Target, phosphoribosylamine--glycine ligase from Pseudomonadota (possibly one domain of it): MKVLVIGSGGREHALAWRIGKSKRVSKVFVAPGNAGTAQDANLTNIAANGVAEWLAFAKEEKIDLTVVGPRRRWPPA

Starting antibody Fv, VH then VL: VH: EVQLVQSGAEVKKPGESLKISCKGSGYGASELAIGWVRQMPGKGLEWMGIINPKDGGTRYSPSFQGQVTISADKSISTAYLQWSSLKASDTAMYYCARAYNVSGAFRFWGQGTLVTVSS VL: DIQMTQSPSSLSASVGDRVTITCRASQSVSKYLNWYQQKPGKAPKLLIYAASTLKSGVPSRFSGSGSGTDFTLTISSLQPEDFATYYCQQIYSTPSTFGQGTKVEVK

The target is an enzyme of purine biosynthesis. The antibody faces a helical surface that mixes small and greasy residues (Ala52, Ala56, Phe57) with acidic ones (Glu53, Glu60, Glu61). Beside it lie a loop running from Thr44 to Ala48 and strand residues Lys27 and Phe29. Residues are numbered sequentially along each chain.

In the starting model, VH supplies Tyr27, Glu31 and Leu32 from CDR-H1, and Tyr100, Asn101, Arg107 and Phe108 from CDR-H3. Tyr100 covers target Ile46, Glu53, Ala56, Phe57 and Glu60, and hydrogen-bonds to Glu60. Arg107 forms salt bridges with target Glu60 and Glu61. VL adds Tyr49 from the framework, and Thr53 and Ser56 from CDR-L2.

All structures and rankings here are computed predictions of interface quality; no experiment stands behind them. Each candidate is compared with the baseline, meaning the best design so far.

### Candidate 1: CDR-H1 and CDR-H3

Three VH mutations come together: glycine 28 to lysine, leucine 32 to arginine, and tyrosine 100 to lysine. Gly28 only grazes target Ala52, Leu32 rests against Glu53, and Tyr100 is the broad central contact.

The modelled interaction gets weaker, and the baseline stays. None of the three new side chains is placed reliably. Positive charge might seem welcome near the glutamates, but a likely problem is that Lys100 is a poor match for greasy Ala56 and Phe57.

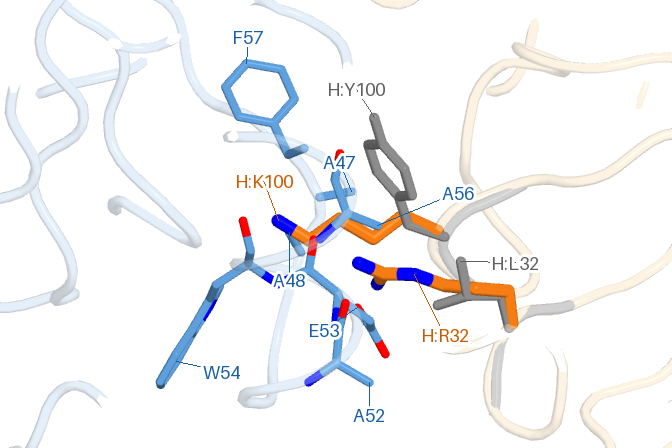
VH tyrosine 100 to lysine and leucine 32 to arginine, laid onto the earlier pose near target Glu53, Ala56 and Phe57; old side chains are gray, new ones orange and target residues blue. Only one of the repeated predictions is pictured each time, with dashes for its possible hydrogen bonds; the text counts only contacts that most of the models share.

### Candidate 2: CDR-H1, CDR-L2 and CDR-L3

The mutations are VH alanine 29 to phenylalanine, VL threonine 53 to serine, and VL isoleucine 91 to threonine. Only Thr53 has a steady role: it hydrogen-bonds to target Lys27 and touches Phe29.

Again the modelled interaction gets weaker, so nothing is carried forward. The model gives no dependable position for the new residues. Serine keeps threonine's hydroxyl, so the contacts do not show which mutation does the harm.

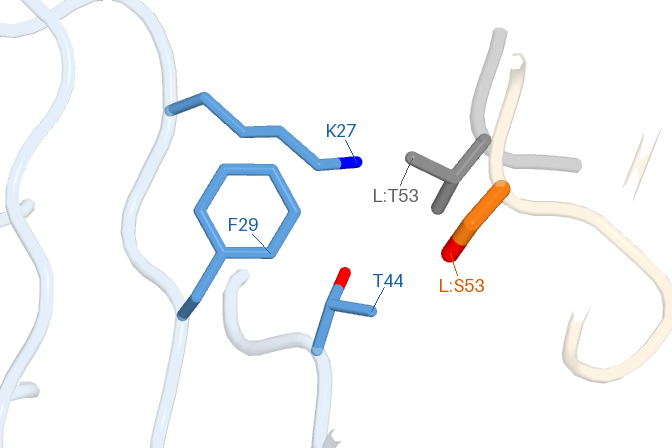
VL threonine 53 to serine, near target Lys27, Phe29 and Thr44.

### Candidate 3: CDR-H3 and CDR-L2

VH asparagine 101 becomes arginine, VL lysine 55 becomes isoleucine, and VL serine 56 becomes threonine. The side chain of Asn101 hydrogen-bonds to the backbone of target Ala47 and to Glu53. Lys55 lightly touches Glu61, while Ser56 hydrogen-bonds to Glu61 through its own backbone.

This candidate also ranks below the baseline, its modelled interaction weaker. No trustworthy contacts emerge for the replacements. Arginine is much larger than asparagine, and may not fit where Asn101 makes its two hydrogen bonds.

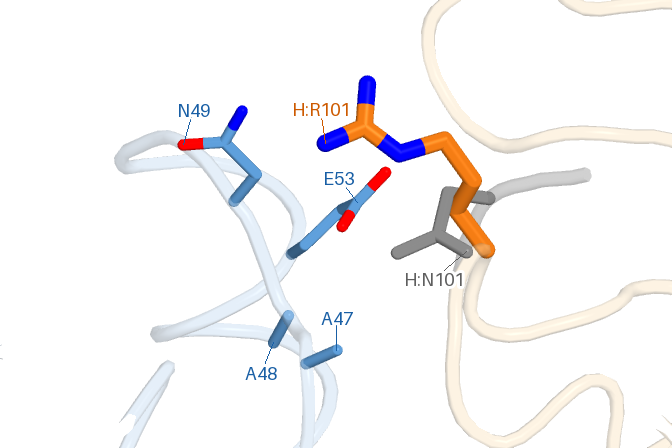
VH asparagine 101 to arginine, near target Ala47, Ala48, Asn49 and Glu53.

### Candidate 4: CDR-H3 and CDR-L2

Here VH tyrosine 100 changes to glutamine, VH phenylalanine 108 to histidine, and VL leucine 54 to tyrosine. Tyr100 holds its central place, Phe108 lies against target Glu60, and Leu54 makes slight contact with Glu61.

The modelled interaction gets weaker, and the baseline is unchanged. The new side chains have no reliable placement. Glutamine can hydrogen-bond, but its polar chain probably covers Ala56 and Phe57 less well than tyrosine does; the other two mutations may also contribute.

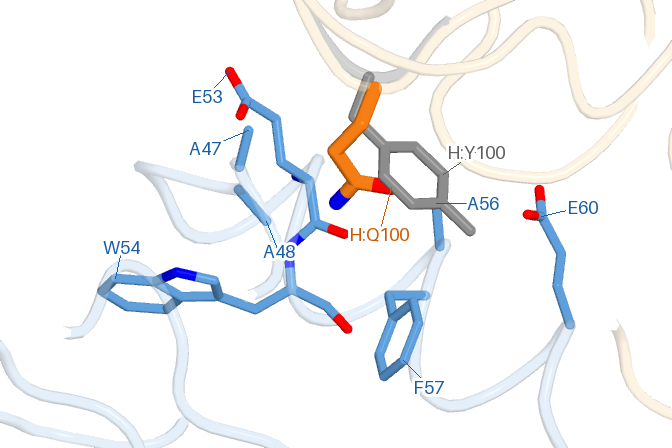
VH tyrosine 100 to glutamine, laid onto the earlier pose near target Glu53, Ala56, Phe57 and Glu60.

### Candidate 5: CDR-H3 and CDR-L2

VH tyrosine 100 to tryptophan is joined by two VL mutations, alanine 50 to serine and threonine 53 to arginine. Ala50 only brushes target Thr44, and Thr53 still bonds to Lys27.

The result is a weaker modelled interaction, with no mutation kept. The model cannot settle the new residues with confidence. One plausible cause is Arg53, whose positive charge would sit near the target's own positive Lys27; the bulk of Trp100 could matter too.

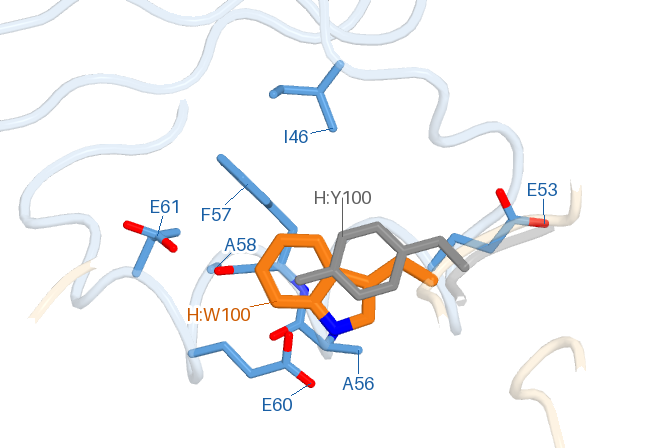
VH tyrosine 100 to tryptophan, laid onto the earlier pose near target Ile46, Ala56, Phe57 and Glu60.

### Candidate 6: CDR-H1, CDR-H2 and CDR-L2

The mutations are VH glycine 28 to leucine, VH glycine 57 to aspartate, and VL threonine 53 to serine. Gly28 grazes target Ala52, Gly57 has no steady contact, and Thr53 engages Lys27 and Phe29.

This time the modelled interaction gets stronger, and all three mutations enter the baseline. Leu28 now rests on target Ala52 and Ala56, a sensible pairing of greasy surfaces. Ser53 keeps only light contacts, Asp57 touches nothing steadily, and two older contacts disappear: Glu31 with Ala52, and Tyr100 with Ile46. Leu28 is the likeliest contributor, though the three are not separated.

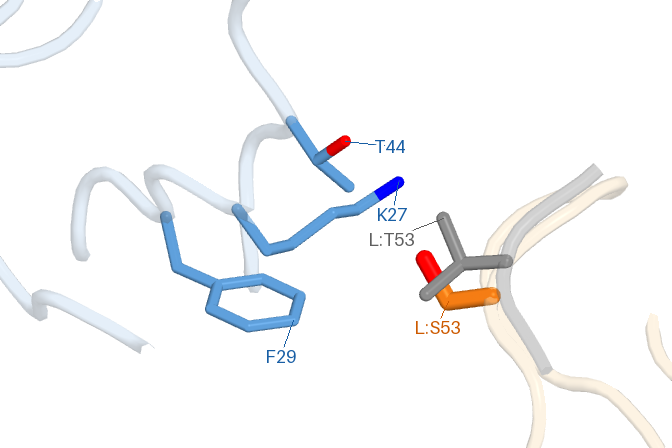
VL threonine 53 to serine, near target Lys27, Phe29 and Thr44.

### Candidate 7: CDR-H1 and CDR-H3

Three VH positions change: tyrosine 27 to tryptophan, leucine 28 to isoleucine, and asparagine 101 to tyrosine. In the baseline, Tyr27 touches target Ala56 and Lys59 and hydrogen-bonds to Glu60. Leu28 covers Ala52 and Ala56, and Asn101 bonds to Glu53 and the backbone of Ala47.

The modelled interaction gets weaker, leaving the baseline as it was. Trp27 gains target Leu55 but loses the bond to Glu60. Ile28 makes only slight contact, and Tyr101 covers Ala47 and Ala48 without Asn101's hydrogen bonds. A salt bridge from VH Arg98 to Glu60 also vanishes. Added bulk probably does not repay these polar losses.

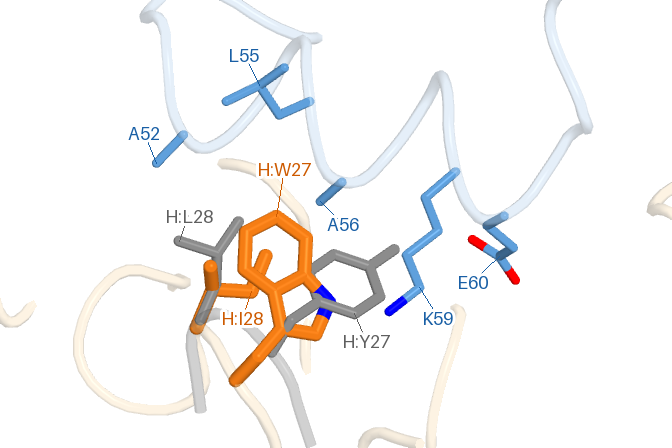
VH tyrosine 27 to tryptophan and leucine 28 to isoleucine, near target Ala52, Leu55, Ala56, Lys59 and Glu60.

### Candidate 8: CDR-H3, CDR-L1 and CDR-L2

VH tyrosine 100 to serine comes with VL tyrosine 32 to phenylalanine and VL lysine 55 to tryptophan. Tyr100 covers target Glu53, Ala56, Phe57 and Glu60; Tyr32 and Lys55 have only marginal contacts, with Ala47 and Glu61.

The modelled interaction gets much weaker, and the baseline stands. No confident arrangement of the new side chains appears. Serine is small and polar, so it likely leaves much of Tyr100's greasy surface uncovered.

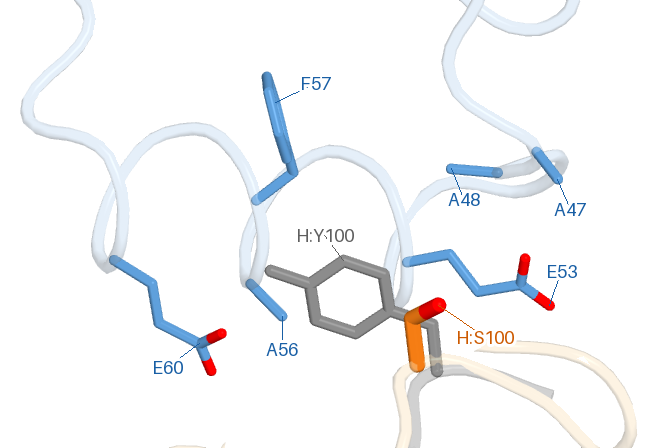
VH tyrosine 100 to serine, laid onto the earlier pose near target Glu53, Ala56, Phe57 and Glu60.

### Candidate 9: CDR-L1 and VL framework

Two VL tyrosines are replaced: tyrosine 32 by isoleucine and tyrosine 49 by leucine. Tyr32 barely reaches target Ala47. Tyr49 is a major contact, covering Phe29, Ile46 and Phe57 and hydrogen-bonding to Glu61.

A much weaker modelled interaction follows, and neither mutation is kept. The replacements find no dependable pose. Leu49 has neither an aromatic ring nor a hydroxyl, which may explain much of the loss.

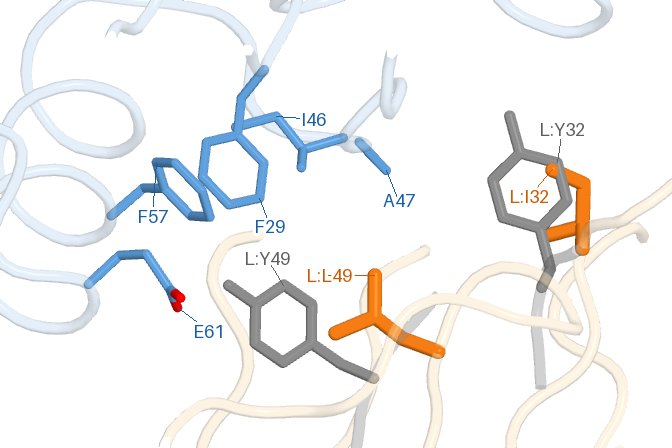
VL tyrosine 49 to leucine and tyrosine 32 to isoleucine, near target Phe29, Ile46, Ala47, Phe57 and Glu61.

### Candidate 10: CDR-H1 and CDR-H3

VH serine 30 becomes asparagine and VH tyrosine 100 becomes leucine. Ser30 has no steady target contact, whereas Tyr100 has its wide footprint and its bond to Glu60.

The modelled interaction gets stronger, so Asn30 and Leu100 join the baseline. Leu100 touches only target Ala56 and Phe57, a greasy match, while VH Arg107 gains contact with Glu61. Asn30 remains without a steady contact. The smaller footprint does not readily explain the gain, and the two mutations cannot be separated.

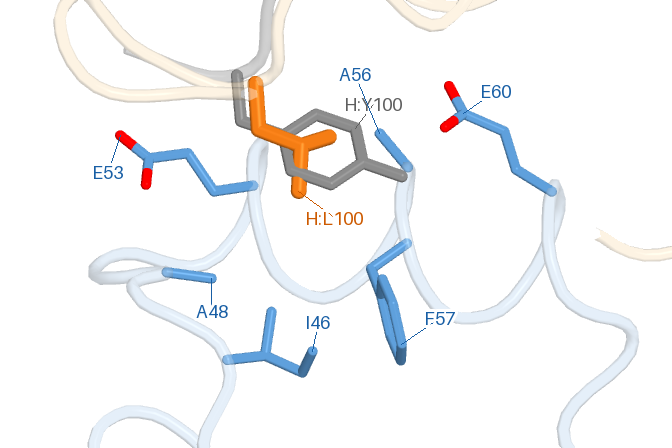
VH tyrosine 100 to leucine, near target Ile46, Glu53, Ala56, Phe57 and Glu60.

### Candidate 11: CDR-H1, VL framework and CDR-L2

VH leucine 32 changes to phenylalanine, VL tyrosine 49 to tryptophan, and VL leucine 54 to phenylalanine. Leu32 lies against target Glu53, Tyr49 bonds to Glu61 amid its greasy contacts, and Leu54 touches Glu61 slightly.

The modelled interaction gets much weaker; the baseline does not move. None of the new aromatics is placed with confidence. Trp49 keeps aromatic character but lacks tyrosine's hydroxyl, a possible reason for the drop.

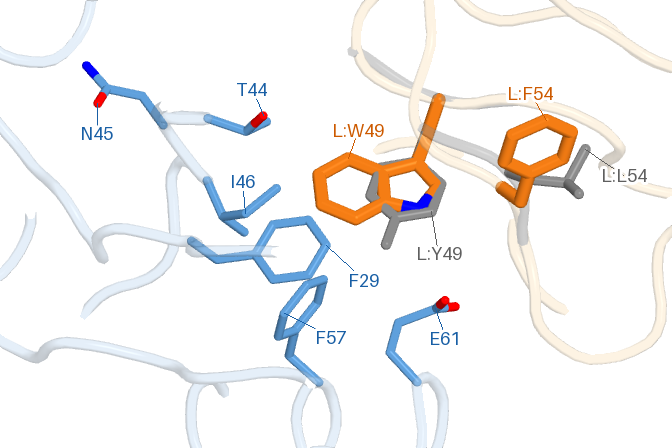
VL tyrosine 49 to tryptophan and leucine 54 to phenylalanine, laid onto the earlier pose near target Phe29, Ile46, Phe57 and Glu61.

### Candidate 12: CDR-H3, VL framework and CDR-L2

The mutations are VH phenylalanine 108 to leucine, VL tyrosine 49 to phenylalanine, and VL leucine 54 to isoleucine. Phe108 rests against target Glu60, and Tyr49 and Leu54 keep the roles just described.

Once more the modelled interaction gets much weaker, and the mutations are dropped. Their contacts cannot be assigned reliably. Phe49 differs from tyrosine only by the missing hydroxyl, so losing the hydrogen bond to Glu61 is a reasonable suspect, though not an isolated one.

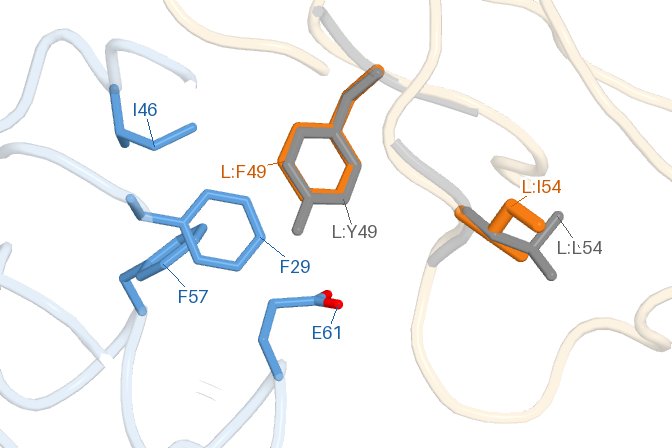
VL tyrosine 49 to phenylalanine and leucine 54 to isoleucine, laid onto the earlier pose near target Phe29, Ile46, Phe57 and Glu61.

### Candidate 13: CDR-H3

VH leucine 100 returns to tyrosine, and VH alanine 105 becomes proline. Leu100 covers target Ala56 and Phe57; Ala105 has no steady contact.

The modelled interaction gets much weaker, and the baseline keeps Leu100 and Ala105. Yet Tyr100 regains Glu53 and Glu60, including the hydrogen bond to Glu60. The losses lie elsewhere: VH Arg107 gives up its salt bridge with Glu60 and its contact with Glu61, and Leu28 leaves Ala56. Lost charge pairing is a likely part of the cause.

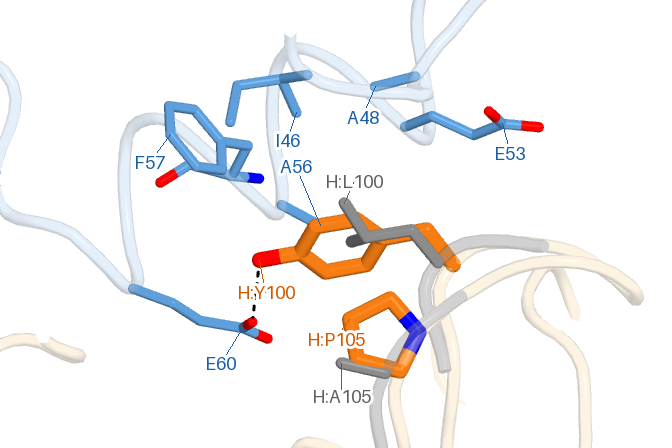
VH leucine 100 to tyrosine and alanine 105 to proline, near target Glu53, Ala56, Phe57 and Glu60.

### Candidate 14: CDR-H3

The same two VH mutations, leucine 100 to tyrosine and alanine 105 to proline, are now joined by glycine 104 to threonine. Gly104, like Ala105, has no steady target contact.

The modelled interaction gets stronger than the baseline's, and all three mutations are carried forward. Tyr100 recovers its wide contact, bonding to Glu60 and to the backbone of target Phe57, while Thr104 rests on Ala47. Pro105 still touches nothing steadily. Since Thr104 is the only difference from the previous candidate, it accounts for the reversal in this setting, perhaps partly through its added contact.

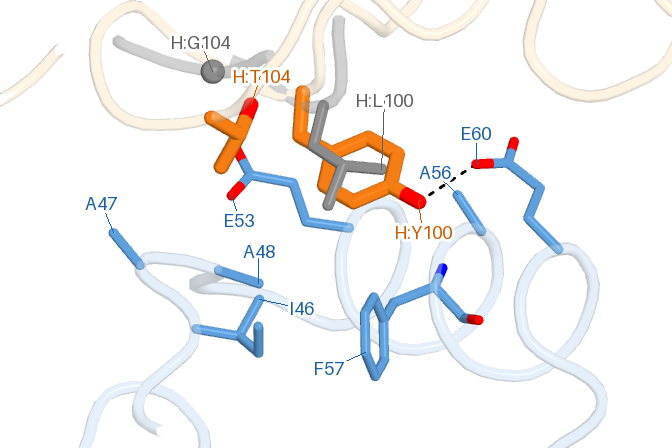
VH leucine 100 to tyrosine and glycine 104 to threonine, near target Ala47, Glu53, Ala56, Phe57 and Glu60.

### Candidate 15: CDR-H3

VH tyrosine 100 becomes phenylalanine and VH threonine 104 becomes isoleucine. Tyr100 supplies hydrogen bonds to target Glu60 and the backbone of Phe57; Thr104 sits on Ala47.

The modelled interaction gets much weaker, and the baseline holds. Neither new side chain has a reliable pose. Both mutations remove a hydroxyl, which may matter, but the pair does not reveal which loss counts more.

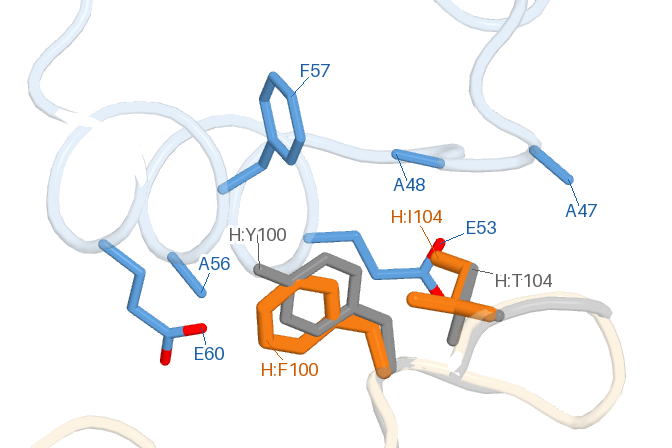
VH tyrosine 100 to phenylalanine and threonine 104 to isoleucine, near target Ala47, Glu53, Ala56, Phe57 and Glu60.

### What this target wants from a binder

The best design is the one reached at candidate 14, and its modelled interaction is much stronger than the starting one. It differs from the start by VH Leu28, Asn30, Asp57, Thr104 and Pro105, and by VL Ser53; VH Tyr100 is back to its original identity.

Final design, VH then VL: VH: EVQLVQSGAEVKKPGESLKISCKGSGYLANELAIGWVRQMPGKGLEWMGIINPKDGDTRYSPSFQGQVTISADKSISTAYLQWSSLKASDTAMYYCARAYNVSTPFRFWGQGTLVTVSS VL: DIQMTQSPSSLSASVGDRVTITCRASQSVSKYLNWYQQKPGKAPKLLIYAASSLKSGVPSRFSGSGSGTDFTLTISSLQPEDFATYYCQQIYSTPSTFGQGTKVEVK

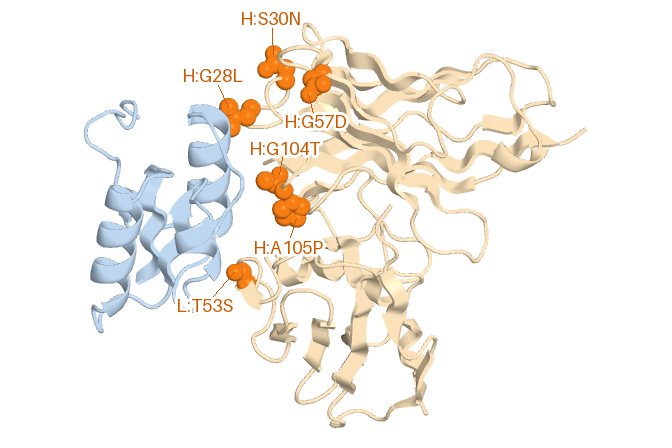
The whole final complex, with the target pale blue, the binder pale orange, and side chains that differ from the start shown as orange spheres.

The predictions favor a binder that covers the greasy helical surface while answering its acids. At VH 100, tyrosine does both. Leucine also appears in an improved design, but lysine, glutamine, serine, tryptophan and phenylalanine all appear in weaker ones, always with other mutations. VL Tyr49 looks equally valuable: leucine, tryptophan and phenylalanine each accompany a large loss, and all lack its hydroxyl.

Positive charge is best placed where VH Arg98 and Arg107 meet target Glu60 and Glu61. It is a doubtful choice at VL 53, near target Lys27, where a small hydroxyl side chain such as serine is accepted in the best design. VH 101 favors compact, polar asparagine over arginine or tyrosine. VH 28 favors leucine, beside target Ala52 and Ala56, over lysine or isoleucine, and VH 104 favors threonine beside Ala47.

VH Tyr27 and Phe108 are also best left alone on this evidence, although their replacements were never tested singly. The value of Asn30, Asp57 and Pro105 stays open, since none makes a steady contact. The broader caution is to avoid trading a hydrogen bond or salt bridge for bulk alone, and to judge a CDR-H3 mutation together with its neighbors.